Scientist: The target is a DUF4240 domain-containing protein from Cellulosimicrobium: MADRWRTEIDALLADDVSALERQVLADYEITDAELAEARDAYARCMSDRGLEADFGDGDGFSYGATQESQDAFRSASADPEAALDQIPTIADACADGTIWDIGLYYREMRSNPEGRSLLELWRECLESAGVDEIHDLTDQELQELVDDESYVPPPEVGTCVS

The starting nanobody, numbered sequentially along its chain, is: QVQLVESGGGSVQAGGSLRLSCVASGDTLLINAMGWFRQAPGKEREGVAALRRLSGTTYYADSVKGRFTVSLDNAKNTVYLQMNSLKPEDTALYYCAAGRGLNVKLSDPSSYDYWGQGTQVTVSA

This is the structural model for those sequences.
């Protein structure tokens, strides 16, 4: 596992994190069972607040509220016009300490175990496609190239981004 | 393979606010742009707001400038749309989209490779 992930997790754990986060992240590995535990904790937090979490077949998730729950939020609020603004706030609060960081590092450490930056990945892709002139570009110049809508890359670039 | 999951839609009275979020998962390493599109019944899908992952460059449709803000979470792979001062004309199904590779044109739906299933936003008068 790359030093980047250890450094990021160490920095996270130096802050005030949930007991679940401390337990799961302490060994720099997140098992499928630990992800499931984080998903359960998120779902319980959401359910306690009138929201429903749904974890599909992938790593993503969604949430919602019935019309009845939305009406309840409006009725309980001193400012009904802003009552539904609290739904994303509740979802964020429930995700913090449960699925947000655990889910993030579960995905990132599996898909990018070497901790390569997006710009490093682009350098690798372009060099493998034969775009050798990027070797002399600074990181800023390469970022500008990758983001340039008018740049027409060689067709070989399609193979590494596919 | 990338999966996009939108959340935060709902019903609100005119003048209210909503915040949409979209989590990207799967093979997300070369996603270059993320953004929001919307489609009202009988209308074409239109770009709402989008940003480039590396530079943070943003796009906003004229109809939402000053009211909507697109942002990327510091943890990456999650894009948000803060929608303030909502109007009935904002009623639509809102889709999250992500584009891989070069040449993503932020306002052009044909430039995006991955799409969520959409989340409904309804703004009553």
């Amino acid at each position: 596992m790359a030093d980047r992930w250890r450094t990021e997790i160490d920095a996270l754990l130096a802050d005030d994190v949930s007991a679940l986060e401390r337990q799961v992240l302490a060994d720099y590995e997140i098992t499928d069972a630990e992800l499931a535990e984080a998903r359960d904790a998120y779902a319980r937090c959401m359910s306690d607040r009138g929201l429903e979490a749904d974890f599909g077949d992938g790593d993503g998730f969604s949430y919602g509220a019935t019309q009845e729950s939305q009406d309840a939020f409006r009725s309980a609020s001193a400012d009904p016009e802003a009552a539904l603004d609290q739904i994303p706030t509740i979802a964020d609060a429930c995700a913090d300490g449960t699925i947000w960081d655990i889910g993030l590092y579960y995905r990132e450490m599996r898909s990018n175990p070497e901790g390569r930056s997006l710009l490093e990945l682009w350098r690798e892709c372009l060099e493998s496609a034969g775009v050798d002139e990027i070797h002399d570009l600074t990181d800023q110049e390469l970022q500008e190239l990758v983001d340039d809508e008018s740049y027409v890359p060689p067709p070989e670039v399609g193979t590494c981004v596919s | 393979q990338v999966q996009l999951v939108e959340s935060g839609g709902g019903s609100v009275q005119a003048g209210g606010s909503l915040r949409l979020s979209c989590v990207a998962s799967g093979d997300t390493l070369l996603i270059n742009a993320m953004g929001w599109f919307r489609q009202a019944p009988g209308k074409e899908r239109e770009g709402v707001a989008a940003l480039r992952r590396l530079s943070g460059t943003t796009y906003y449709a004229d109809s939402v400038k000053g009211r909507f803000t697109v942002s990327l979470d510091n943890a990456k792979n999650t894009v948000y749309l803060q929608m303030n001062s909502l109007k009935p004309e904002d009623t639509a199904l809102y889709y999250c989209a992500a584009g891989r590779g070069l040449n993503v044109k932020l306002s052009d739906p044909s430039s995006y490779d991955y799409w969520g299933q959409g989340t409904q936003v309804t703004v009553s008068a």

Colleague: All structures and binding effects here are computed, and would need experiments to confirm them.

Scientist: The first step is p.Leu29Ile in the binder's CDR1, where Leu29 has no reliably modelled contacts. Is predicted binding tightened or loosened?

Colleague: Loosened, by the look of it. Neither design has a dependable placement on the target, so contacts cannot explain why. The start remains our reference, the design each step builds on.

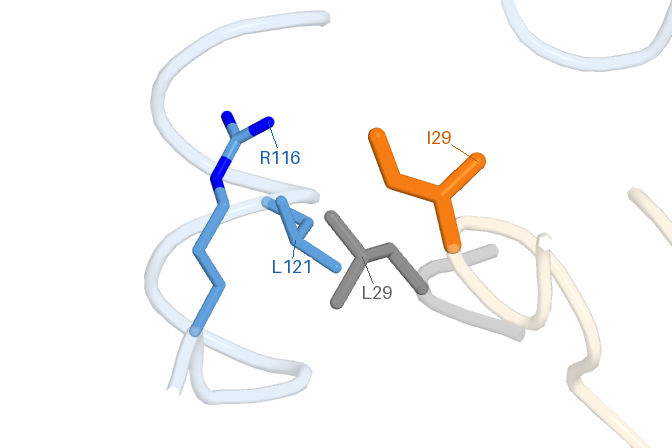
The p.Leu29Ile site, with the old side chain gray, the new one orange, and target Arg116 and Leu121 blue. The close-ups each come from a single predicted structure, whose polar contacts are dashed; some don't hold up in repeat predictions, and the text doesn't count them.

Scientist: Take p.Ile31Val in CDR1 with p.Ser55Asp in CDR2, both at positions without clear partners. Is this variant predicted to hold on more tightly?

Colleague: Seemingly not; its grip loosens. Its placement is still uncertain, and the two effects cannot be separated.

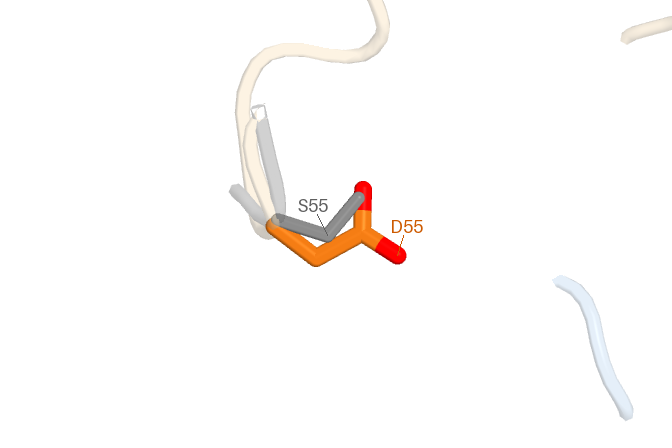
The p.Ser55Asp site, with no target residue near enough to draw.

Scientist: Arg52 in CDR2 also lacks defined contacts. What is your verdict on p.Arg52Ile: help, hindrance or neither?

Colleague: A predicted hindrance. Losing the positive charge may matter against this acidic target, though no trustworthy structure shows it.

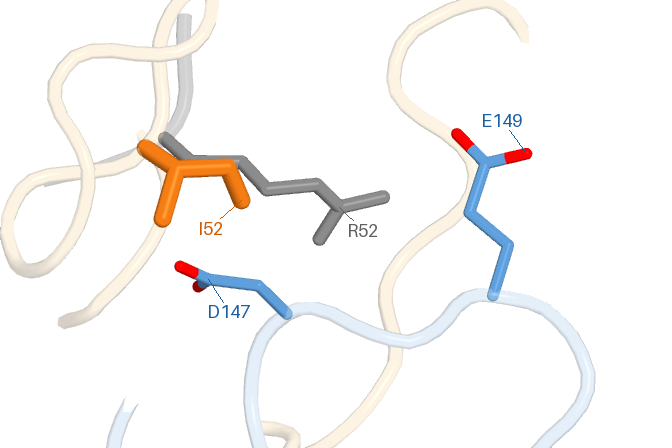
The p.Arg52Ile substitution beside target Asp147 and Glu149.

Scientist: In CDR3, Arg100 has no assignable partner either. Does p.Arg100Gln tighten or loosen modelled binding?

Colleague: It tightens it, and this becomes the reference. The binder now has a credible placement, with Gln100 resting against target Val161 and hydrogen-bonding to its backbone. A shorter, neutral amide probably fits there better than arginine.

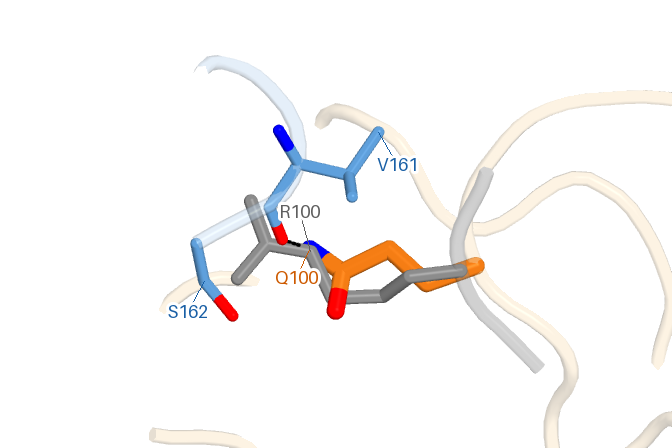
The p.Arg100Gln substitution beside target Val161 and Ser162.

Scientist: In this reference, Ser55 hydrogen-bonds to target Asp147. Does the p.Ser55Gly variant hold on more tightly?

Colleague: Seemingly not; its predicted grip loosens greatly, and its placement becomes uncertain. Glycine removes the bonding hydroxyl and may also make the loop too flexible.

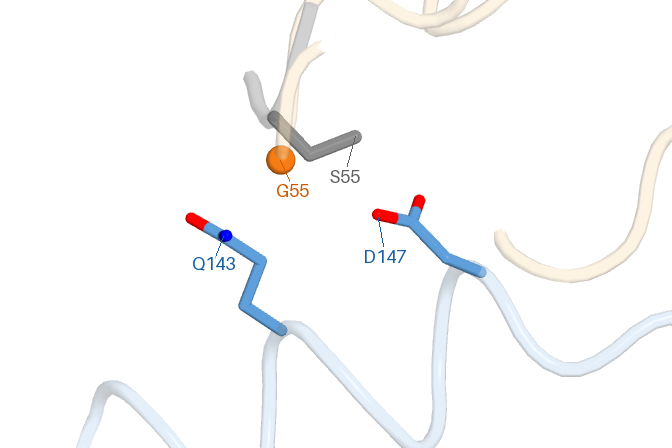
The p.Ser55Gly variant overlaid on the reference, near target Gln143 and Asp147.

Scientist: Leu29 lies against target Asn112 and Leu121. Is p.Leu29Glu a help, a hindrance or neither?

Colleague: A large hindrance in the prediction, leaving no reliable contacts. Pressing a carboxylate against the target's nonpolar Leu121 is probably costly, since the charge must give up water.

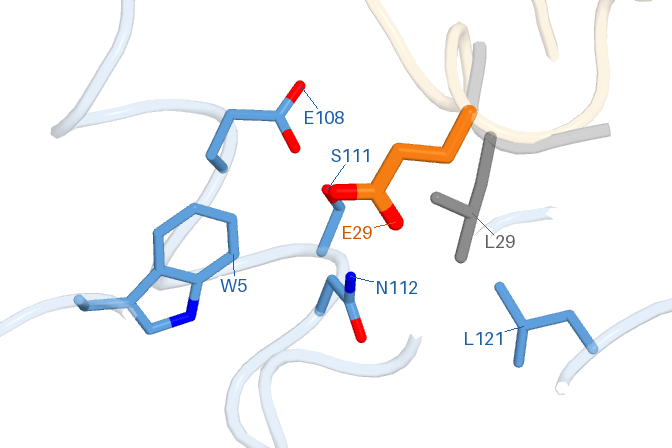
The p.Leu29Glu variant overlaid on the reference, near target Ser111, Asn112 and Leu121.

Scientist: Arg53 in CDR2 leans on target Leu118, while Gln100 bonds to the target's Val161 backbone. With p.Arg53Trp and p.Gln100His, is binding tightened or loosened?

Colleague: Much loosened, as computed, with no clear placement. Tryptophan may be too bulky, or histidine may miss glutamine's hydrogen bond; the pair leaves that open.

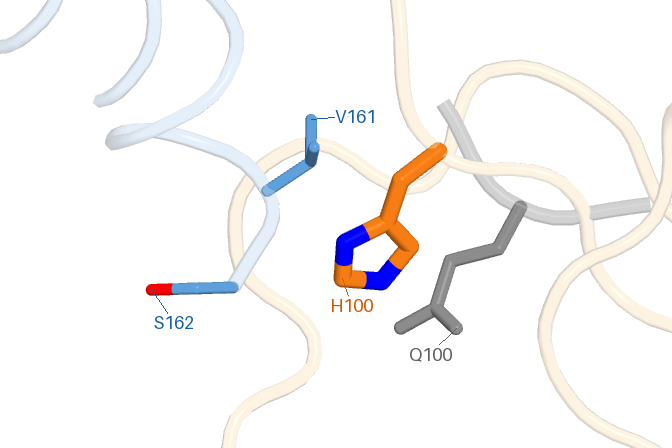
The p.Gln100His substitution beside target Val161 and Ser162.

Scientist: Asn103 in CDR3 shares a backbone-to-backbone hydrogen bond with target Val146, touches Glu149 and bonds to the Tyr151 backbone. Does p.Asn103Tyr give a firmer hold?

Colleague: Seemingly not; the modelled hold weakens, and the contacts become uncertain. A large ring probably cannot reproduce the small amide's bond to the target backbone.

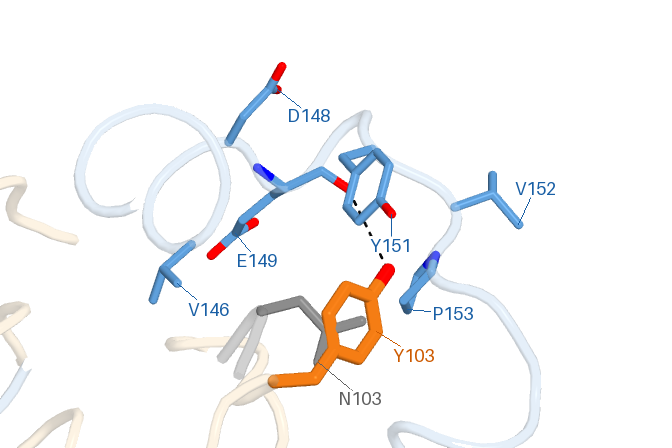
The p.Asn103Tyr substitution among target Val146, Glu149, Tyr151 and Pro153.

Scientist: Back to Arg53, against target Leu118. What is your verdict on p.Arg53Phe?

Colleague: A large predicted help, giving a new reference. Phe53 only grazes Leu118, so its own contact hardly explains the gain. Elsewhere, framework Val23, Asp73 and Ala75 now meet target Gly60, Trp100 and Leu104, respectively. Binder Gly26 loses its bond to target Asp59, and binder Lys76 leaves target Trp100. The ring may act indirectly, by changing how the binder sits.

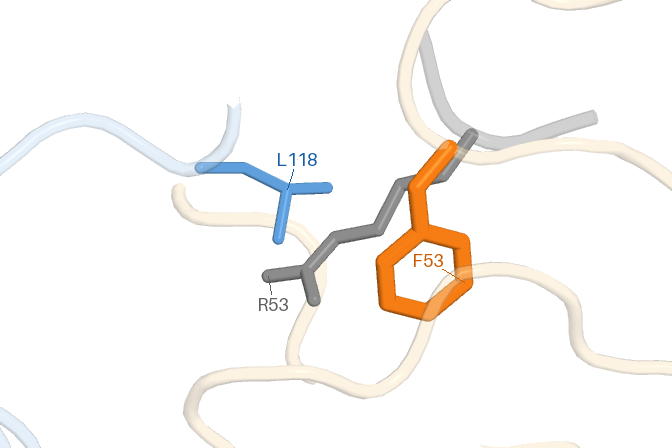
The p.Arg53Phe substitution beside target Leu118.

Scientist: Ile31 brushes target Leu118, and CDR2's Leu54 nestles among target Leu118, Leu119, Gln143 and Val146. Do p.Ile31Ser and p.Leu54Gly together tighten or loosen binding?

Colleague: They loosen predicted binding sharply, and no dependable arrangement remains. Emptying leucine's largely hydrophobic niche is a plausible cause, but the serine could contribute too.

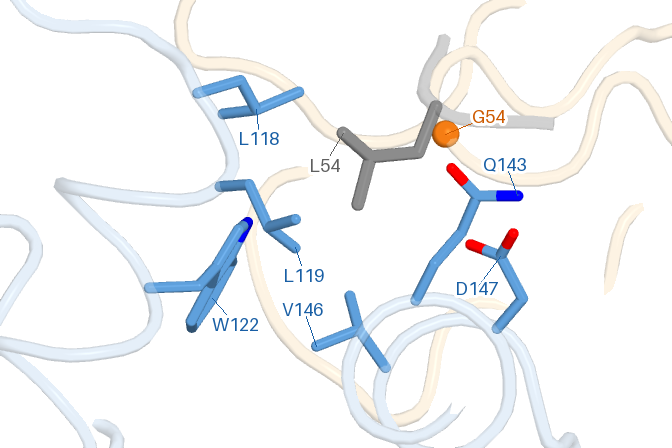
The p.Leu54Gly site overlaid on the reference, near target Leu118, Leu119, Gln143 and Val146.

Scientist: Thr28 in CDR1 skims target Ser111, and Asn103 still engages target Val146, Glu149 and Tyr151. Does the variant with p.Thr28Asn and p.Asn103Asp hold on more tightly?

Colleague: Seemingly not; its computed grip is far looser. The binder shifts: Asn28 bonds to the target's Val161 backbone, while Asp103 touches target Pro153 and lacks the old hydrogen bonds. Binder Leu30 and Arg52 gain contacts, but the framework loses those to target Gly60, Ser62 and Tyr63. Aspartate's side chain cannot donate a hydrogen bond and may be repelled by nearby acids, although neither substitution is isolated.

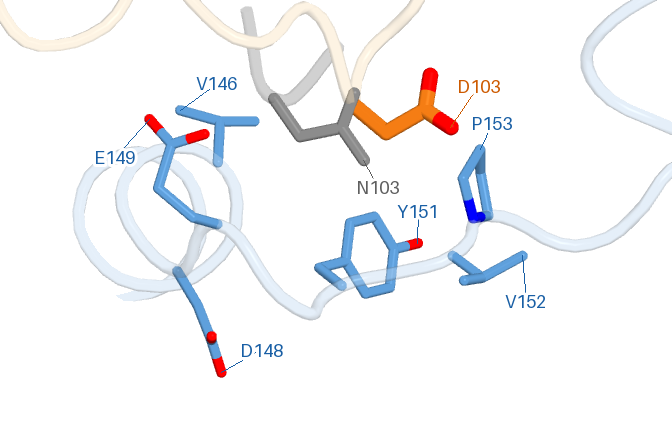
The p.Asn103Asp substitution among target Val146, Glu149, Tyr151 and Pro153.

Scientist: Ser55 bonds to target Asp147, and CDR3's Leu102 sits among target Trp122, Val146, Tyr151, Pro153 and Val157. Is p.Ser55Gly with p.Leu102Ile a help, a hindrance or neither?

Colleague: A major predicted hindrance, without a settled placement. The glycine alone is already very damaging in the earlier step, so this says little about isoleucine.

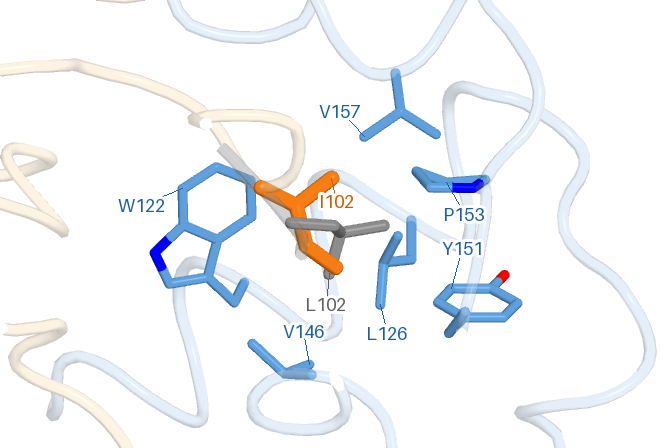
The p.Leu102Ile substitution among target Trp122, Val146, Tyr151, Pro153 and Val157.

Scientist: Leu29 now touches target Ser111, Asn112 and Leu121, while CDR3's Ser110 has no lasting contact. With p.Leu29Val and p.Ser110Ala, is binding tightened or loosened?

Colleague: Tightened, by the look of the prediction, and both join the reference. Val29 keeps the same partners, and Ala110 still has no steady one. Binder Ser25 gains contact with target Arg107, while binder Val23 leaves target Gly60. Compact valine may let CDR1 settle better, but an indirect effect of alanine is also possible.

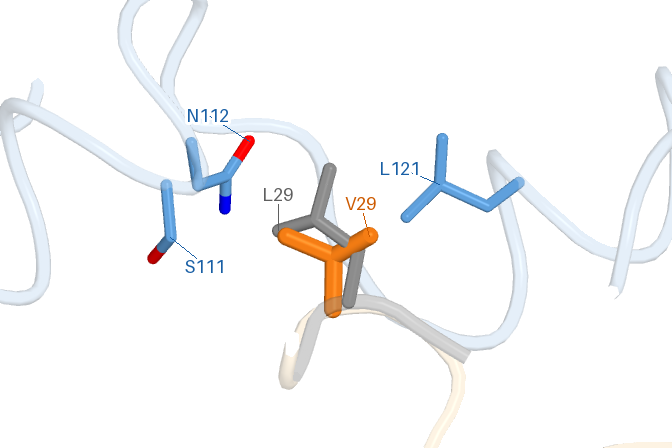
The p.Leu29Val substitution beside target Ser111, Asn112 and Leu121.

Scientist: Phe53 makes only glancing contact with target Leu118. Does the p.Phe53Gly variant hold on more tightly?

Colleague: Seemingly not; its predicted grip loosens greatly. Gly53 has no stable contact, and the framework rearranges: Asp73 leaves target Trp100, Ala75 and Asn77 leave target Leu104, and Lys76 and Asn77 find new partners. Phenylalanine may support a loop shape that flexible glycine cannot.

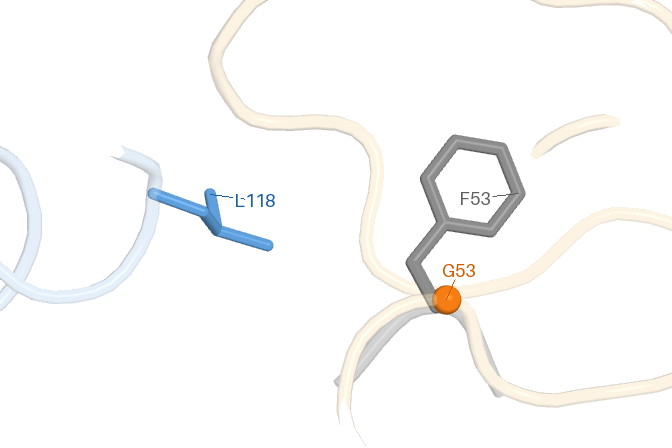
The p.Phe53Gly substitution beside target Leu118.

Scientist: Leu30 in CDR1 rests against target Leu121, Trp122 and Val161. Binder Arg52 forms salt bridges with target Asp147 and Glu149, and bonds to the Asp147 backbone. Your verdict on p.Leu30Tyr with p.Arg52Tyr?

Colleague: A large hindrance, as modelled, with the new contacts unresolved. One tyrosine may crowd a hydrophobic patch, and the other removes the charge behind those salt bridges. Either could be responsible.

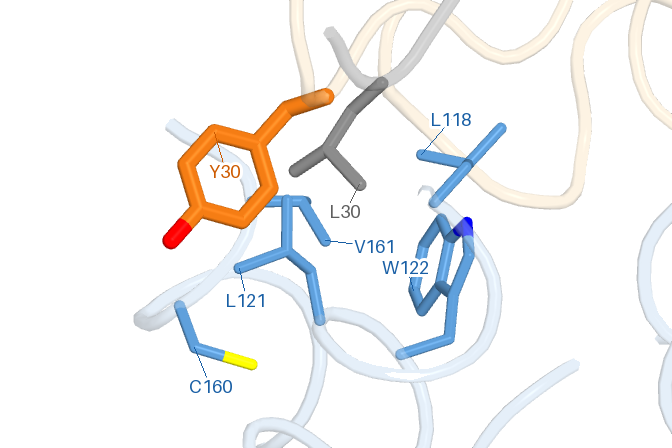
The p.Leu30Tyr substitution among target Leu121, Trp122 and Val161.

Scientist: Gly101 in CDR3 just reaches target Trp122. Does p.Gly101Tyr tighten or loosen binding?

Colleague: Predicted binding is far looser, and the binder has no convincing position. There may be no room for a ring, or the loop may need backbone angles that favor glycine.

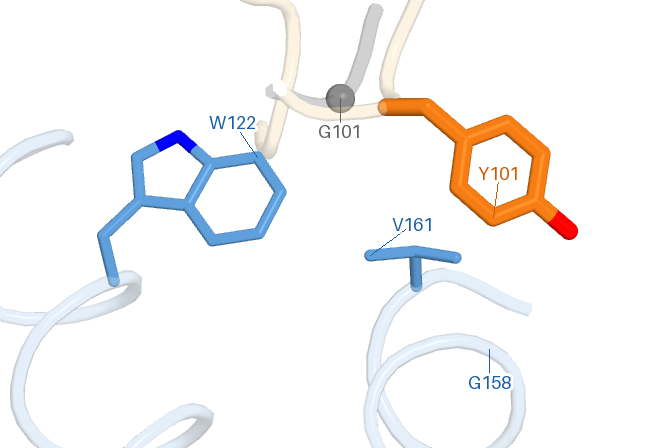
The p.Gly101Tyr substitution beside target Trp122, Gly158 and Val161.

Scientist: Leu30 still meets target Leu121, Trp122 and Val161, and binder Gln100 bonds to the Val161 backbone. Do p.Leu30Ile and p.Gln100Asn give a tighter hold?

Colleague: Seemingly not; the computed hold is much weaker and the placement doubtful. Both preserve chemistry but alter shape: isoleucine branches closer to the backbone, and asparagine has a shorter reach. Either might spoil the fit.

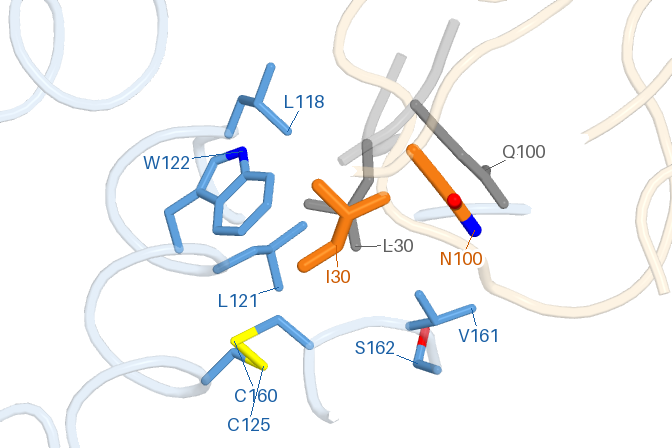
The p.Leu30Ile and p.Gln100Asn substitutions near target Leu121, Trp122, Val161 and Ser162.

Scientist: Which design is best overall?

Colleague: The one carrying p.Leu29Val, p.Arg53Phe, p.Arg100Gln and p.Ser110Ala, with a confidently modelled interface and far better predicted binding than the start: QVQLVESGGGSVQAGGSLRLSCVASGDTVLINAMGWFRQAPGKEREGVAALRFLSGTTYYADSVKGRFTVSLDNAKNTVYLQMNSLKPEDTALYYCAAGQGLNVKLSDPASYDYWGQGTQVTVSA

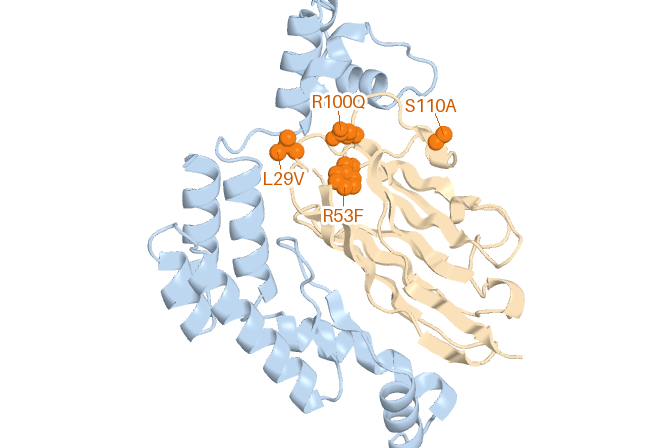
The final complex, with the target pale blue, the binder pale orange and the changed side chains as orange spheres.

Scientist: What does this target want from a binder?

Colleague: The predictions favor aliphatic side chains on its hydrophobic surface around Leu118, Leu121, Trp122 and Val146, supplied here by binder Val29, Leu30, Leu54 and Leu102. The target's acidic Asp147 and Glu149 suit a positive Arg52, with binder Asn32 and Ser55 hydrogen-bonding to Asp147. Neutral amides at binder positions 100 and 103 engage the target backbone at Val161 and Tyr151. Phenylalanine at 53 and glycine at 101 are favored despite scant contact, so a lightly touching residue is not necessarily free to change.

The modelled framework contributes too, though no step alters it: Arg19 pairs with target Asp92, and Asp73, Ala75, Asn77 and Thr78 cover target Trp100 and Leu104.

Single substitutions argue against glutamate at 29, glycine at 53 or 55, and tyrosine at 101 or 103, and, in the starting design, isoleucine at 29 or 52. Paired ones suggest, less certainly, keeping the leucines at 30 and 54, glutamine's reach at 100 and a neutral side chain at 103.